Changing a nanobody against a MarR family protein

The target is a MarR family protein from Streptomycetaceae.

Target sequence: MLIQSHLAMAQLYRLGLSKAAYDVLSAMAEVQHPGGEVNASQAELAASVGLSKNRTSIAVNQLVERHVVLRPEGRYRSYKIHPLFAGYTTVEELESGITSALCAIQAGDLPEPSVPAAPAPARHLAAVPSRQTA

Starting nanobody, numbered sequentially along the chain: QVQLVESGGGLVQSGDSLRLSCTASGRTSDINLMGWYRQAPGKRRELVADINSDGSTDYADSVKGRFTISRDNTKDTVYLQMNSLKPEDTAVYYCNAVDRAYYKEYWGKGTQVTVSS

In silico complex, binder last:
Amino acid sequence: MLIQSHLAMAQLYRLGLSKAAYDVLSAMAEVQHPGGEVNASQAELAASVGLSKNRTSIAVNQLVERHVVLRPEGRYRSYKIHPLFAGYTTVEELESGITSALCAIQAGDLPEPSVPAAPAPARHLAAVPSRQTA
Amino acid sequence: QVQLVESGGGLVQSGDSLRLSCTASGRTSDINLMGWYRQAPGKRRELVADINSDGSTDYADSVKGRFTISRDNTKDTVYLQMNSLKPEDTAVYYCNAVDRAYYKEYWGKGTQVTVSS
């Protein structure tokens, strides 16, 4: 049984995740090892949540883009849930994991979960603007 | 906003073919996944097929070999060719699209397909 940071989980809504992204993140969380390591293929994740492989790929891309999930170099079909959102075995390990993650973010060694800036429009001078979300 | 309009549903006999069309309108430049789901009475909505903008396709096992999804990116239209229809294919068929820039999902209102014995 694993435990997660209540405070970190309460901030997920700020990241604008799609329903499919939440479903895939939940499937990853279900099979994670302590500290967030996930050894599952996208096909296995897709089957688990009832999504197509195409839709699952888009969901994983969002999770990685927002740094909710990290993709370690050198390993295929391997993901790591960001340490802020990962599951841990004990309260002591959770507190250590969160503290280490916050320090690594401040040091620039770990990306902070975030929403990327929207693509910059070139239209402020010319015409009716077009927003990506309108 | 993106609007999806389906057409091509109807009543057919077992063994017949139908072709569904779905056209996207509105802010379609970021739509990269389009597809079809279906829902029979009393059942959950299930994937039938989808197609990415690069042409990659997925099919439900129950329709593989009988149904073909295709896409015309110049018209923002997706097609579902349904061959060798069976009574178990009877459902409301819904068009679906996914926006890759904002990860939003859009649904059509659905079109009824009824396959009699």
């Amino acid at each position: 049984m694993l435990i997660q940071s209540h405070l970190a989980m309460a901030q997920l809504y700020r990241l604008g995740l799609s329903k499919a992204a939440y479903d895939v993140l939940s499937a990853m969380a279900e099979v994670q090892h302590p500290g967030g390591e996930v050894n599952a293929s996208q096909a296995e994740l897709a089957a688990s949540v009832g999504l197509s492989k195409n839709r699952t790929s888009i969901a994983v891309n969002q999770l990685v883009e927002r740094h909710v999930v990290l993709r370690p170099e050198g390993r295929y079909r391997s993901y790591k849930i960001h340490p802020l959102f990962a599951g841990y075995t004990t309260v002591e390990e959770l507190e250590s994991g969160i503290t280490s993650a916050l320090c690594a973010i401040q040091a620039g060694d770990l990306p902070e979960p975030s929403v990327p800036a929207a693509p910059a429009p070139a239209r402020h001078l010319a015409a009716v603007p077009s927003r990506q979300t309108a | 906003q993106v609007q999806l309009v389906e057409s091509g549903g109807g009543l057919v006999q077992s063994g017949d073919s139908l072709r569904l069309s779905c056209t996207a309108s509105g802010r379609t430049s970021d739509i990269n996944l389009m597809g079809w789901y279906r829902q029979a009475p009393g059942k959950r909505r299930e994937l039938v097929a989808d197609i990415n903008s690069d042409g990659s396709t997925d099919y439900a096992d129950s329709v593989k070999g009988r149904f073909t999804i295709s896409r015309d990116n110049t018209k923002d239209t997706v097609y579902l060719q349904m061959n060798s229809l069976k009574p178990e294919d009877t459902a409301v068929y819904y068009c679906n699209a996914v926006d890759r820039a904002y990860y939003k999902e859009y649904w059509g209102k659905g079109t009824q397909v009824t396959v009699s014995s």

All structures and binding outcomes here are computational predictions, and none has been measured.

1. The first round applies V98W/Y102L to CDR3. Val98 rests against target Arg55 and Ile58, while Tyr102 has no lasting contact. Under these changes, predicted affinity drops sharply, and the starting design remains the parent sequence. The variant cannot be placed reliably on the target. Tryptophan may be too bulky for valine's spot, though Y102L could also contribute.

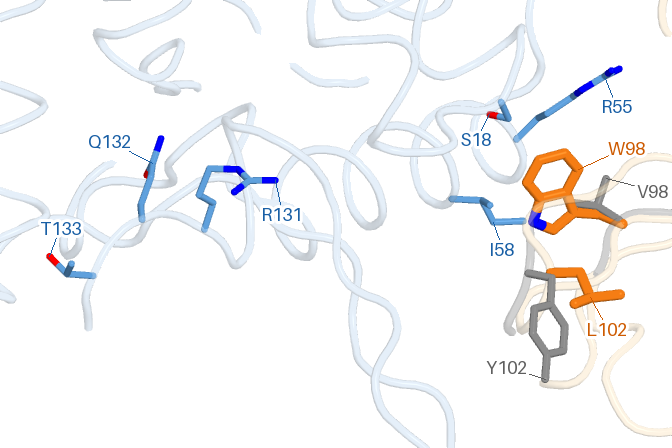
V98W/Y102L near target Arg55 and Ile58, with old side chains gray, new ones orange and target residues blue. These views use one predicted model apiece and draw its polar contacts as dashes; only those that persist from model to model count as bonds in the text.

2. N96Q/A101S/E105D also alters CDR3. Asn96 and Ala101 have no regular contacts, and Glu105 forms a salt bridge with target Arg55. The set is predicted to benefit binding and becomes the parent sequence. Asp105 keeps the bridge, Gln96 grazes Arg55 and Ser101 stays free. Binder Tyr103 gains a backbone hydrogen bond to Arg55, while binder Asp58 loses its bond to the backbone of target Asn54. The shorter acid may draw CDR3 closer, but its effect is not isolated.

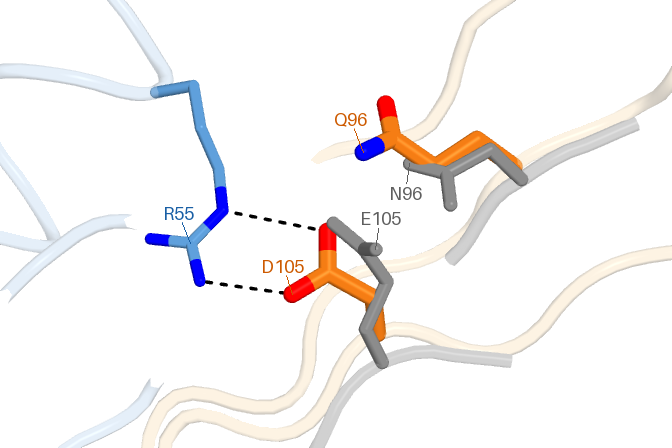
E105D and N96Q beside target Arg55.

3. I51V/D58V falls in CDR2. Ile51 only brushes target Asn54, while Asp58 lies against target Ser52 and hydrogen-bonds to the backbone of target Lys53. The predicted effect on binding is strongly unfavorable, so the parent sequence stays. No dependable complex emerges. Valine's side chain cannot hydrogen-bond, which makes D58V the likelier cause.

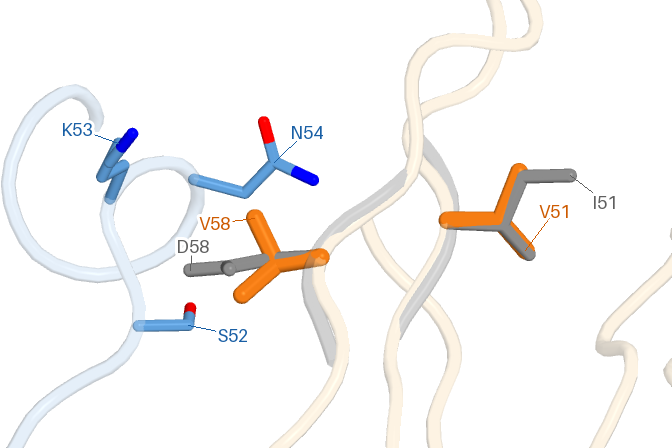
D58V/I51V laid onto the parent pose, with target Ser52, Lys53 and Asn54.

4. N32Y/L33D/Y102F spans CDR1 and CDR3. Asn32 touches target Ile58, Leu33 nestles against target Asn54, Arg55 and Ile58, and Tyr102 is free. In the model, the set seems to hurt binding badly and is dropped. With no trustworthy structure, one can only infer that a charge at position 33 or a large ring at 32 suits the surface around Ile58 poorly.

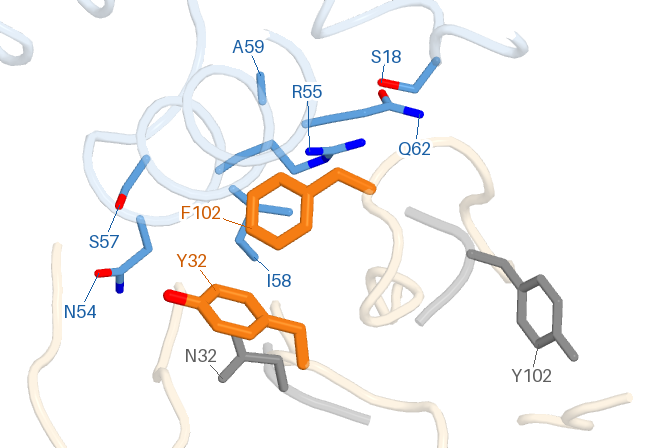
N32Y and Y102F laid onto the parent pose, near target Arg55, Ile58 and Gln62.

5. Next comes D50E/D58E/Y103F. In CDR2, Asp50 hydrogen-bonds to target Ser52 and Asn54, and Asp58 to the target Lys53 backbone. Tyr103 lies along target Ile58, Asn61, Gln62 and Glu65, bonding to Glu65 and, through its backbone, to Arg55. The predicted interaction suffers greatly, and the variant is discarded. Its placement is uncertain. Longer acids may overshoot their partners, and phenylalanine lacks tyrosine's hydrogen-bonding hydroxyl.

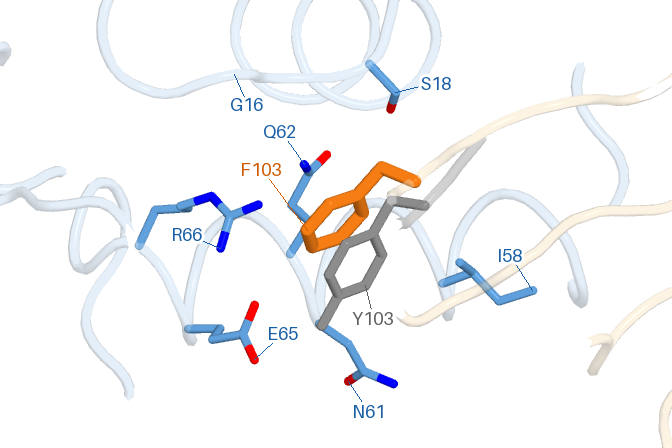
Y103F laid onto the parent pose, with target Ile58, Asn61, Gln62 and Glu65.

6. L33Y/D50L/V98P touches all three CDRs. Leu33 and Val98 both meet target Arg55 and Ile58, and Asp50 bonds to target Ser52 and Asn54. With these changes, computed affinity falls steeply, leaving the parent sequence in place. No convincing binding mode is found. Tyrosine may crowd the site, leucine cannot replace the acid's hydrogen bonds, and proline could distort CDR3.

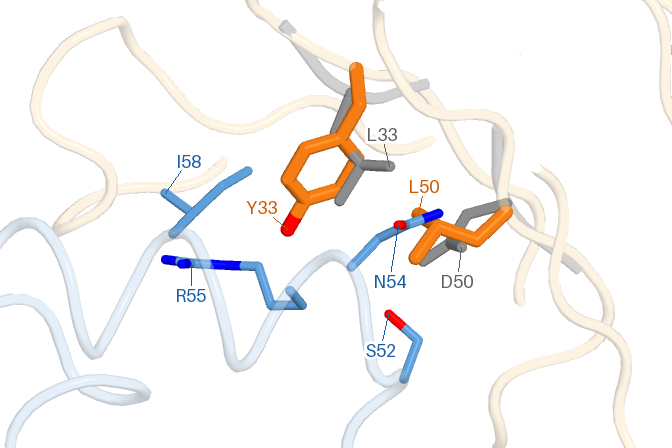
L33Y and D50L laid onto the parent pose, with target Ser52, Asn54, Arg55 and Ile58.

7. L33M/Y103R replaces the leucine beside target Asn54, Arg55 and Ile58 and the tyrosine that stretches from target Ile58 to Glu65. Relative to the parent sequence, the pair is predicted to be highly detrimental and is not kept. The complex is too uncertain to read. Arginine could in principle pair with Glu65, but it probably cannot supply the ring's broad contact.

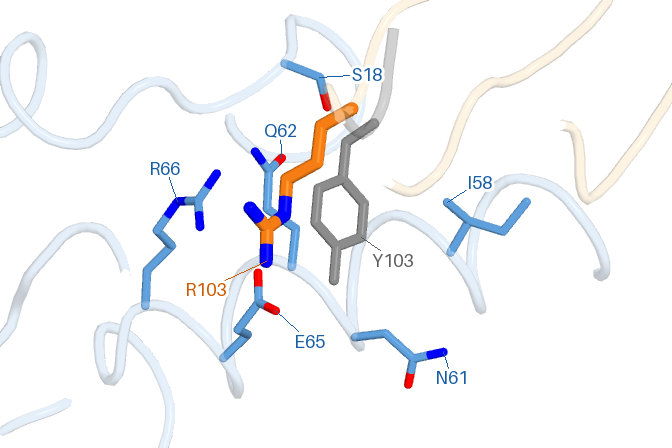
Y103R laid onto the parent pose, near target Ile58, Gln62 and Glu65.

8. D58R/S101W reverses the charge of the aspartate at target Ser52 and Lys53 and enlarges a CDR3 serine with no regular partner. The computed effect is very unfavorable, and both changes are rejected. The model settles on no clear arrangement. Arginine cannot accept aspartate's hydrogen bond and may be repelled by Lys53, while the tryptophan's role is unknown.

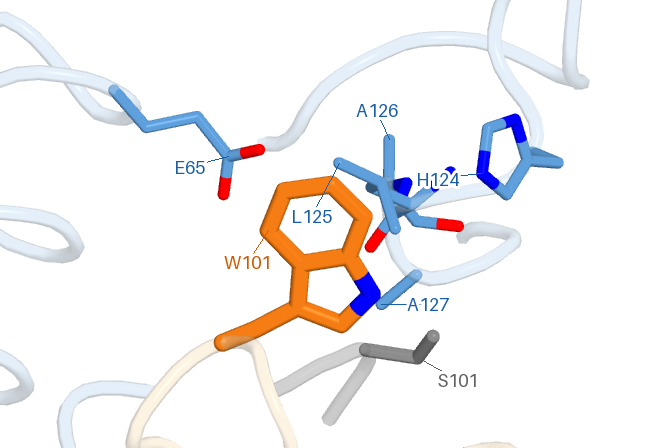
S101W laid onto the parent pose, near target Glu65 and His124 to Ala127.

9. In S56H/D58L, CDR2 exchanges Ser56, whose backbone bonds to target Asn54, and Asp58, which bonds to the target Lys53 backbone. The pair seems to do serious harm to predicted binding and is set aside. No reliable structure results. A backbone bond can survive a new side chain, so suspicion falls mainly on the loss of Asp58.

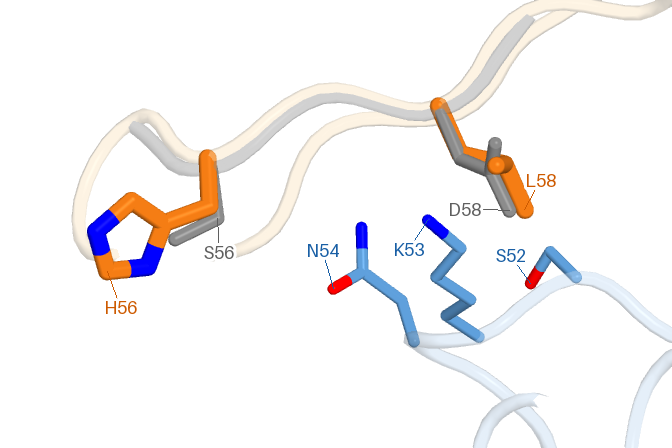
D58L/S56H laid onto the parent pose, with target Ser52, Lys53 and Asn54.

10. N32I/K104R changes the CDR1 asparagine touching target Ile58 and a CDR3 lysine with no lasting contact. The predicted interaction benefits, and this variant becomes the parent sequence. The nanobody repositions, with Ile32 against Ile58 and Arg104 still free. Binder Asp50 now also presses against target Asn54, while binder Val98 leaves Ile58. Pairing two hydrophobic side chains plausibly helps, although K104R may share the credit.

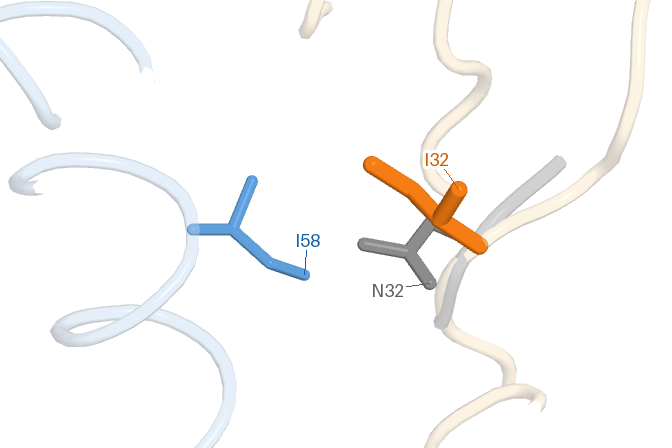
N32I beside target Ile58, with the old binder laid onto the new pose.

11. S53N/S56R alters two CDR2 serines. Ser53 has no regular partner, and the Ser56 backbone bonds to target Asn54. Under this pair, predicted affinity rises, and both changes are carried forward. Asn53 remains free and Arg56 keeps the backbone bond. As the nanobody resettles, binder Asn52 touches and hydrogen-bonds to Asn54, and binder Val98 regains target Ile58. The benefit thus appears indirect.

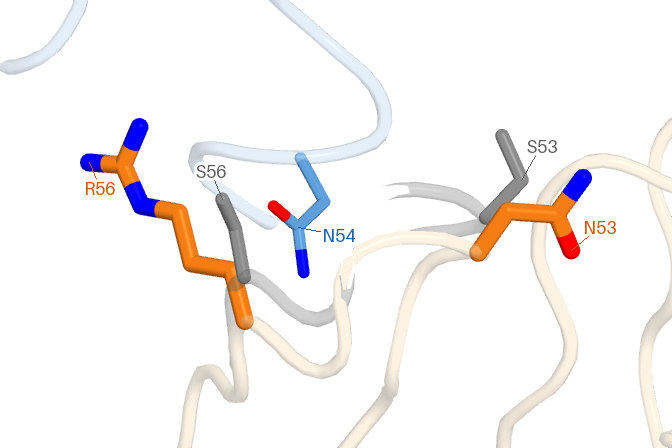
S56R/S53N near target Asn54.

12. L33N/R56Y replaces the leucine spanning target Asn54, Arg55 and Ile58 and the arginine whose backbone bonds to Asn54. The pair is expected to be detrimental to binding, so the parent sequence stands. Tyr56 retains the bond, but Asn33 reaches only Ile58, and binder Val98 loses that residue. Polar asparagine probably fills the space less well than leucine.

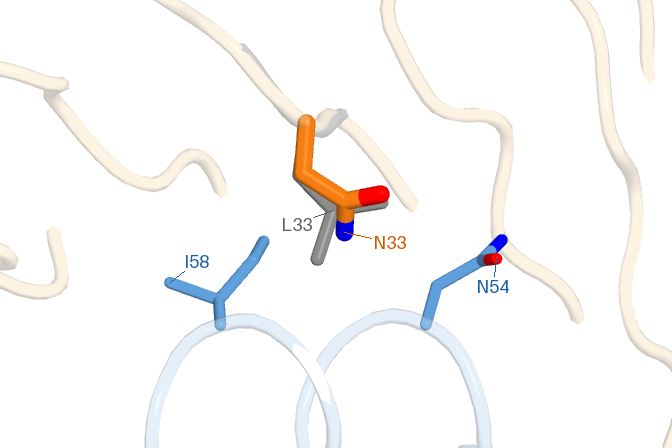
L33N with target Asn54 and Ile58, the old binder laid onto the new pose.

13. D50K/Y102K puts lysines in place of Asp50, which bonds to target Ser52 and Asn54, and Tyr102, which skims target Gln62. The modelled effect on binding is severely unfavorable, and neither is retained. No credible complex forms. Lysine at 50 cannot accept hydrogen bonds and brings positive charge toward target Lys53 and Arg55, a likely source of trouble.

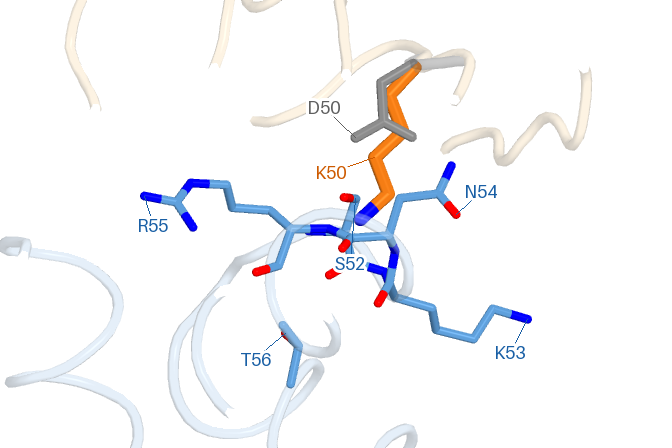
D50K laid onto the parent pose, with target Ser52 to Thr56.

14. R56S/D105F changes the residue whose backbone bonds to target Asn54 and the acid paired with target Arg55. The combination seems to damage predicted binding heavily and is abandoned. The variant has no well-defined placement. Earlier parent sequences tolerated Ser56, so losing the salt bridge is the more plausible explanation.

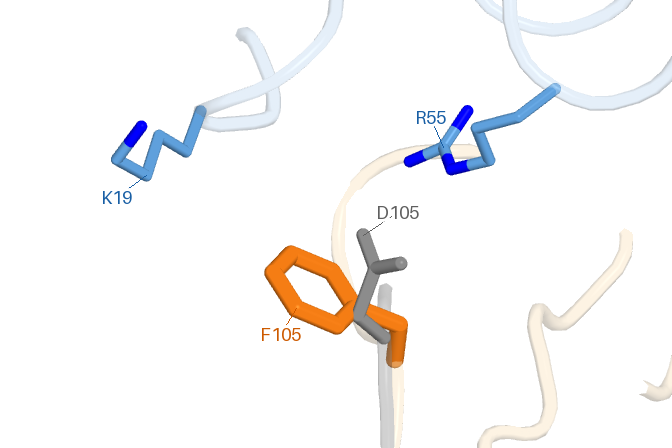
D105F laid onto the parent pose, near target Lys19 and Arg55.

15. R56G/D105E revisits the same positions, with their links to target Asn54 and Arg55. The predicted interaction suffers, and the parent sequence is kept. Gly56 and Glu105 preserve both links, yet binder Val98 loses target Ile58 and binder Tyr103 loses its backbone bond to Arg55. The longer acid may displace CDR3, and glycine may loosen CDR2.

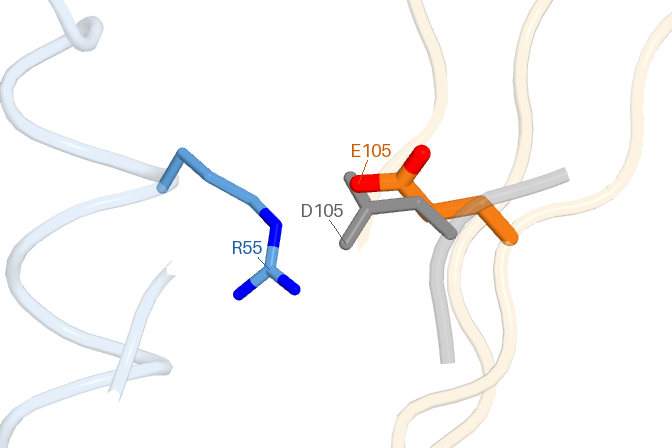
D105E beside target Arg55.

16. D58E/D105E lengthens the acid at target Ser52 and Lys53 and the acid bridging to target Arg55. With both changes, computed affinity goes down, and they are not adopted. Glu58 keeps its contacts and adds a bond to the target Asn54 backbone. Glu105 keeps the bridge, but binder Tyr103 again loses its bond to Arg55. That bond is also missing with Glu105 in the starting design, suggesting that it depends on the shorter acid.

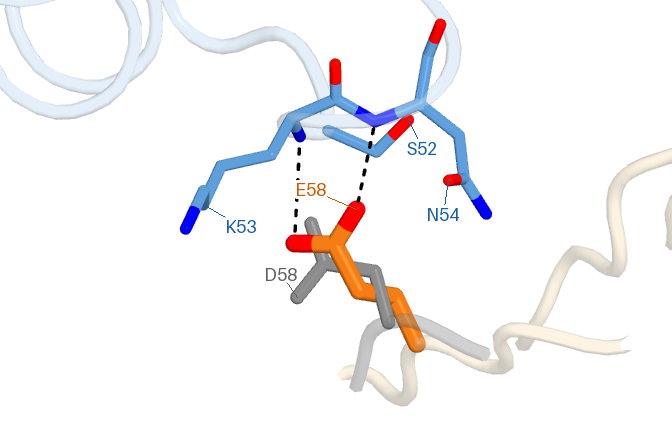
D58E with target Ser52, Lys53 and Asn54.

17. D58Y/Y103R replaces the aspartate bonded to the target Lys53 backbone and the tyrosine contacting target Arg55, Ile58, Gln62 and Glu65. Against the parent sequence, the pair is predicted to be very detrimental and is dropped. The nanobody moves: Tyr58 touches only target Ser52, Arg103 holds no lasting contact, and binder Val98 leaves target Ile58. Both ends of the interface appear to loosen.

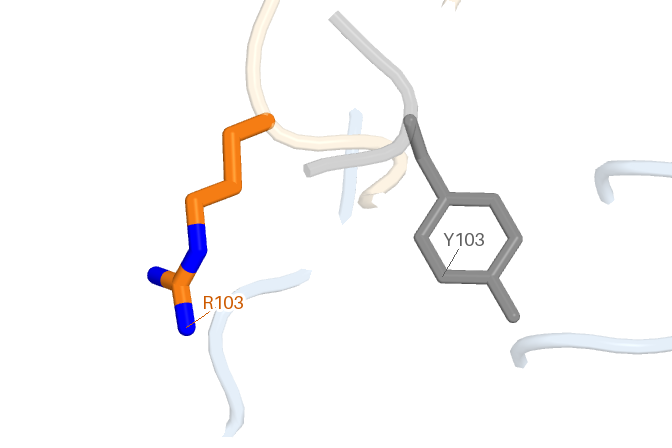
Y103R with the old binder laid onto the new pose, and no target residue near enough to draw.

18. L33I/D58E changes the leucine against target Asn54, Arg55 and Ile58 and the aspartate at target Ser52 and Lys53. The predicted effect is unfavorable, so the parent sequence is unchanged. Glu58 again adds a bond to the Asn54 backbone, and binder Tyr103 reaches target Asn61, but binder Ile33 and Val98 both lose target Ile58. The lost hydrophobic contact may outweigh those gains.

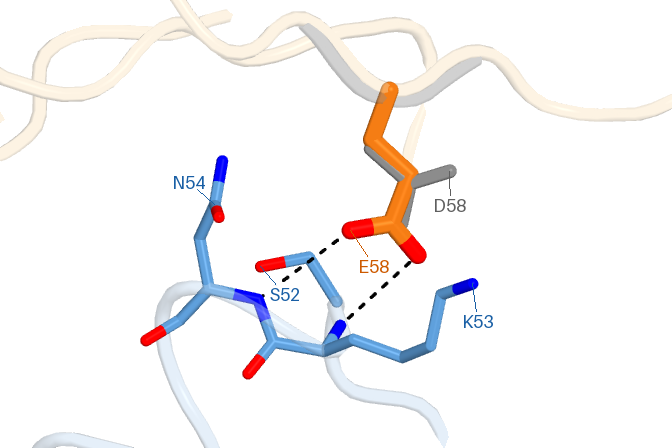
D58E with target Ser52, Lys53 and Asn54, the old binder laid onto the new pose.

The best design comes from round 11 and carries N32I/S53N/S56R/N96Q/A101S/K104R/E105D. It is predicted to bind far better than the starting nanobody, with moderate confidence in its interface.

Final sequence: QVQLVESGGGLVQSGDSLRLSCTASGRTSDIILMGWYRQAPGKRRELVADINNDGRTDYADSVKGRFTISRDNTKDTVYLQMNSLKPEDTAVYYCQAVDRSYYRDYWGKGTQVTVSS

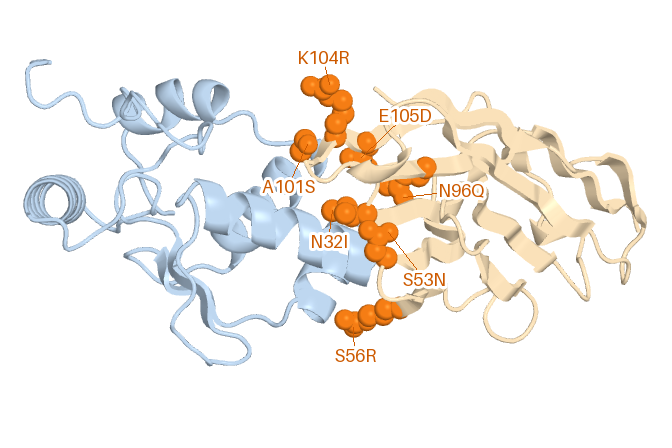
The final complex, with the target pale blue, the binder pale orange and side chains that differ from the start as orange spheres.

The predictions favor a binder that combines short acids with closely fitted hydrophobic side chains, although changes were always tested in groups. At target Ser52, Lys53 and Asn54, where a loop enters a helix, they favor hydrogen bonds from binder Asp50, Asn52 and Asp58. Binder position 56 bonds through its backbone and keeps that bond with several side chains, with arginine in the best design. Target Arg55 calls for an acid at binder position 105, preferably aspartate. Around target Ile58, the preferred binder residues are aliphatic Ile32, Leu33 and Val98, together with Tyr103, which extends along the helix to hydrogen-bond with target Glu65.

The predictions argue against lengthening the binder's acids at 50, 58 and 105 or making them hydrophobic, and against positive charge at 50 or 58. They also disfavor replacing Tyr103, or changing the size, shape or polarity of Leu33 and Val98.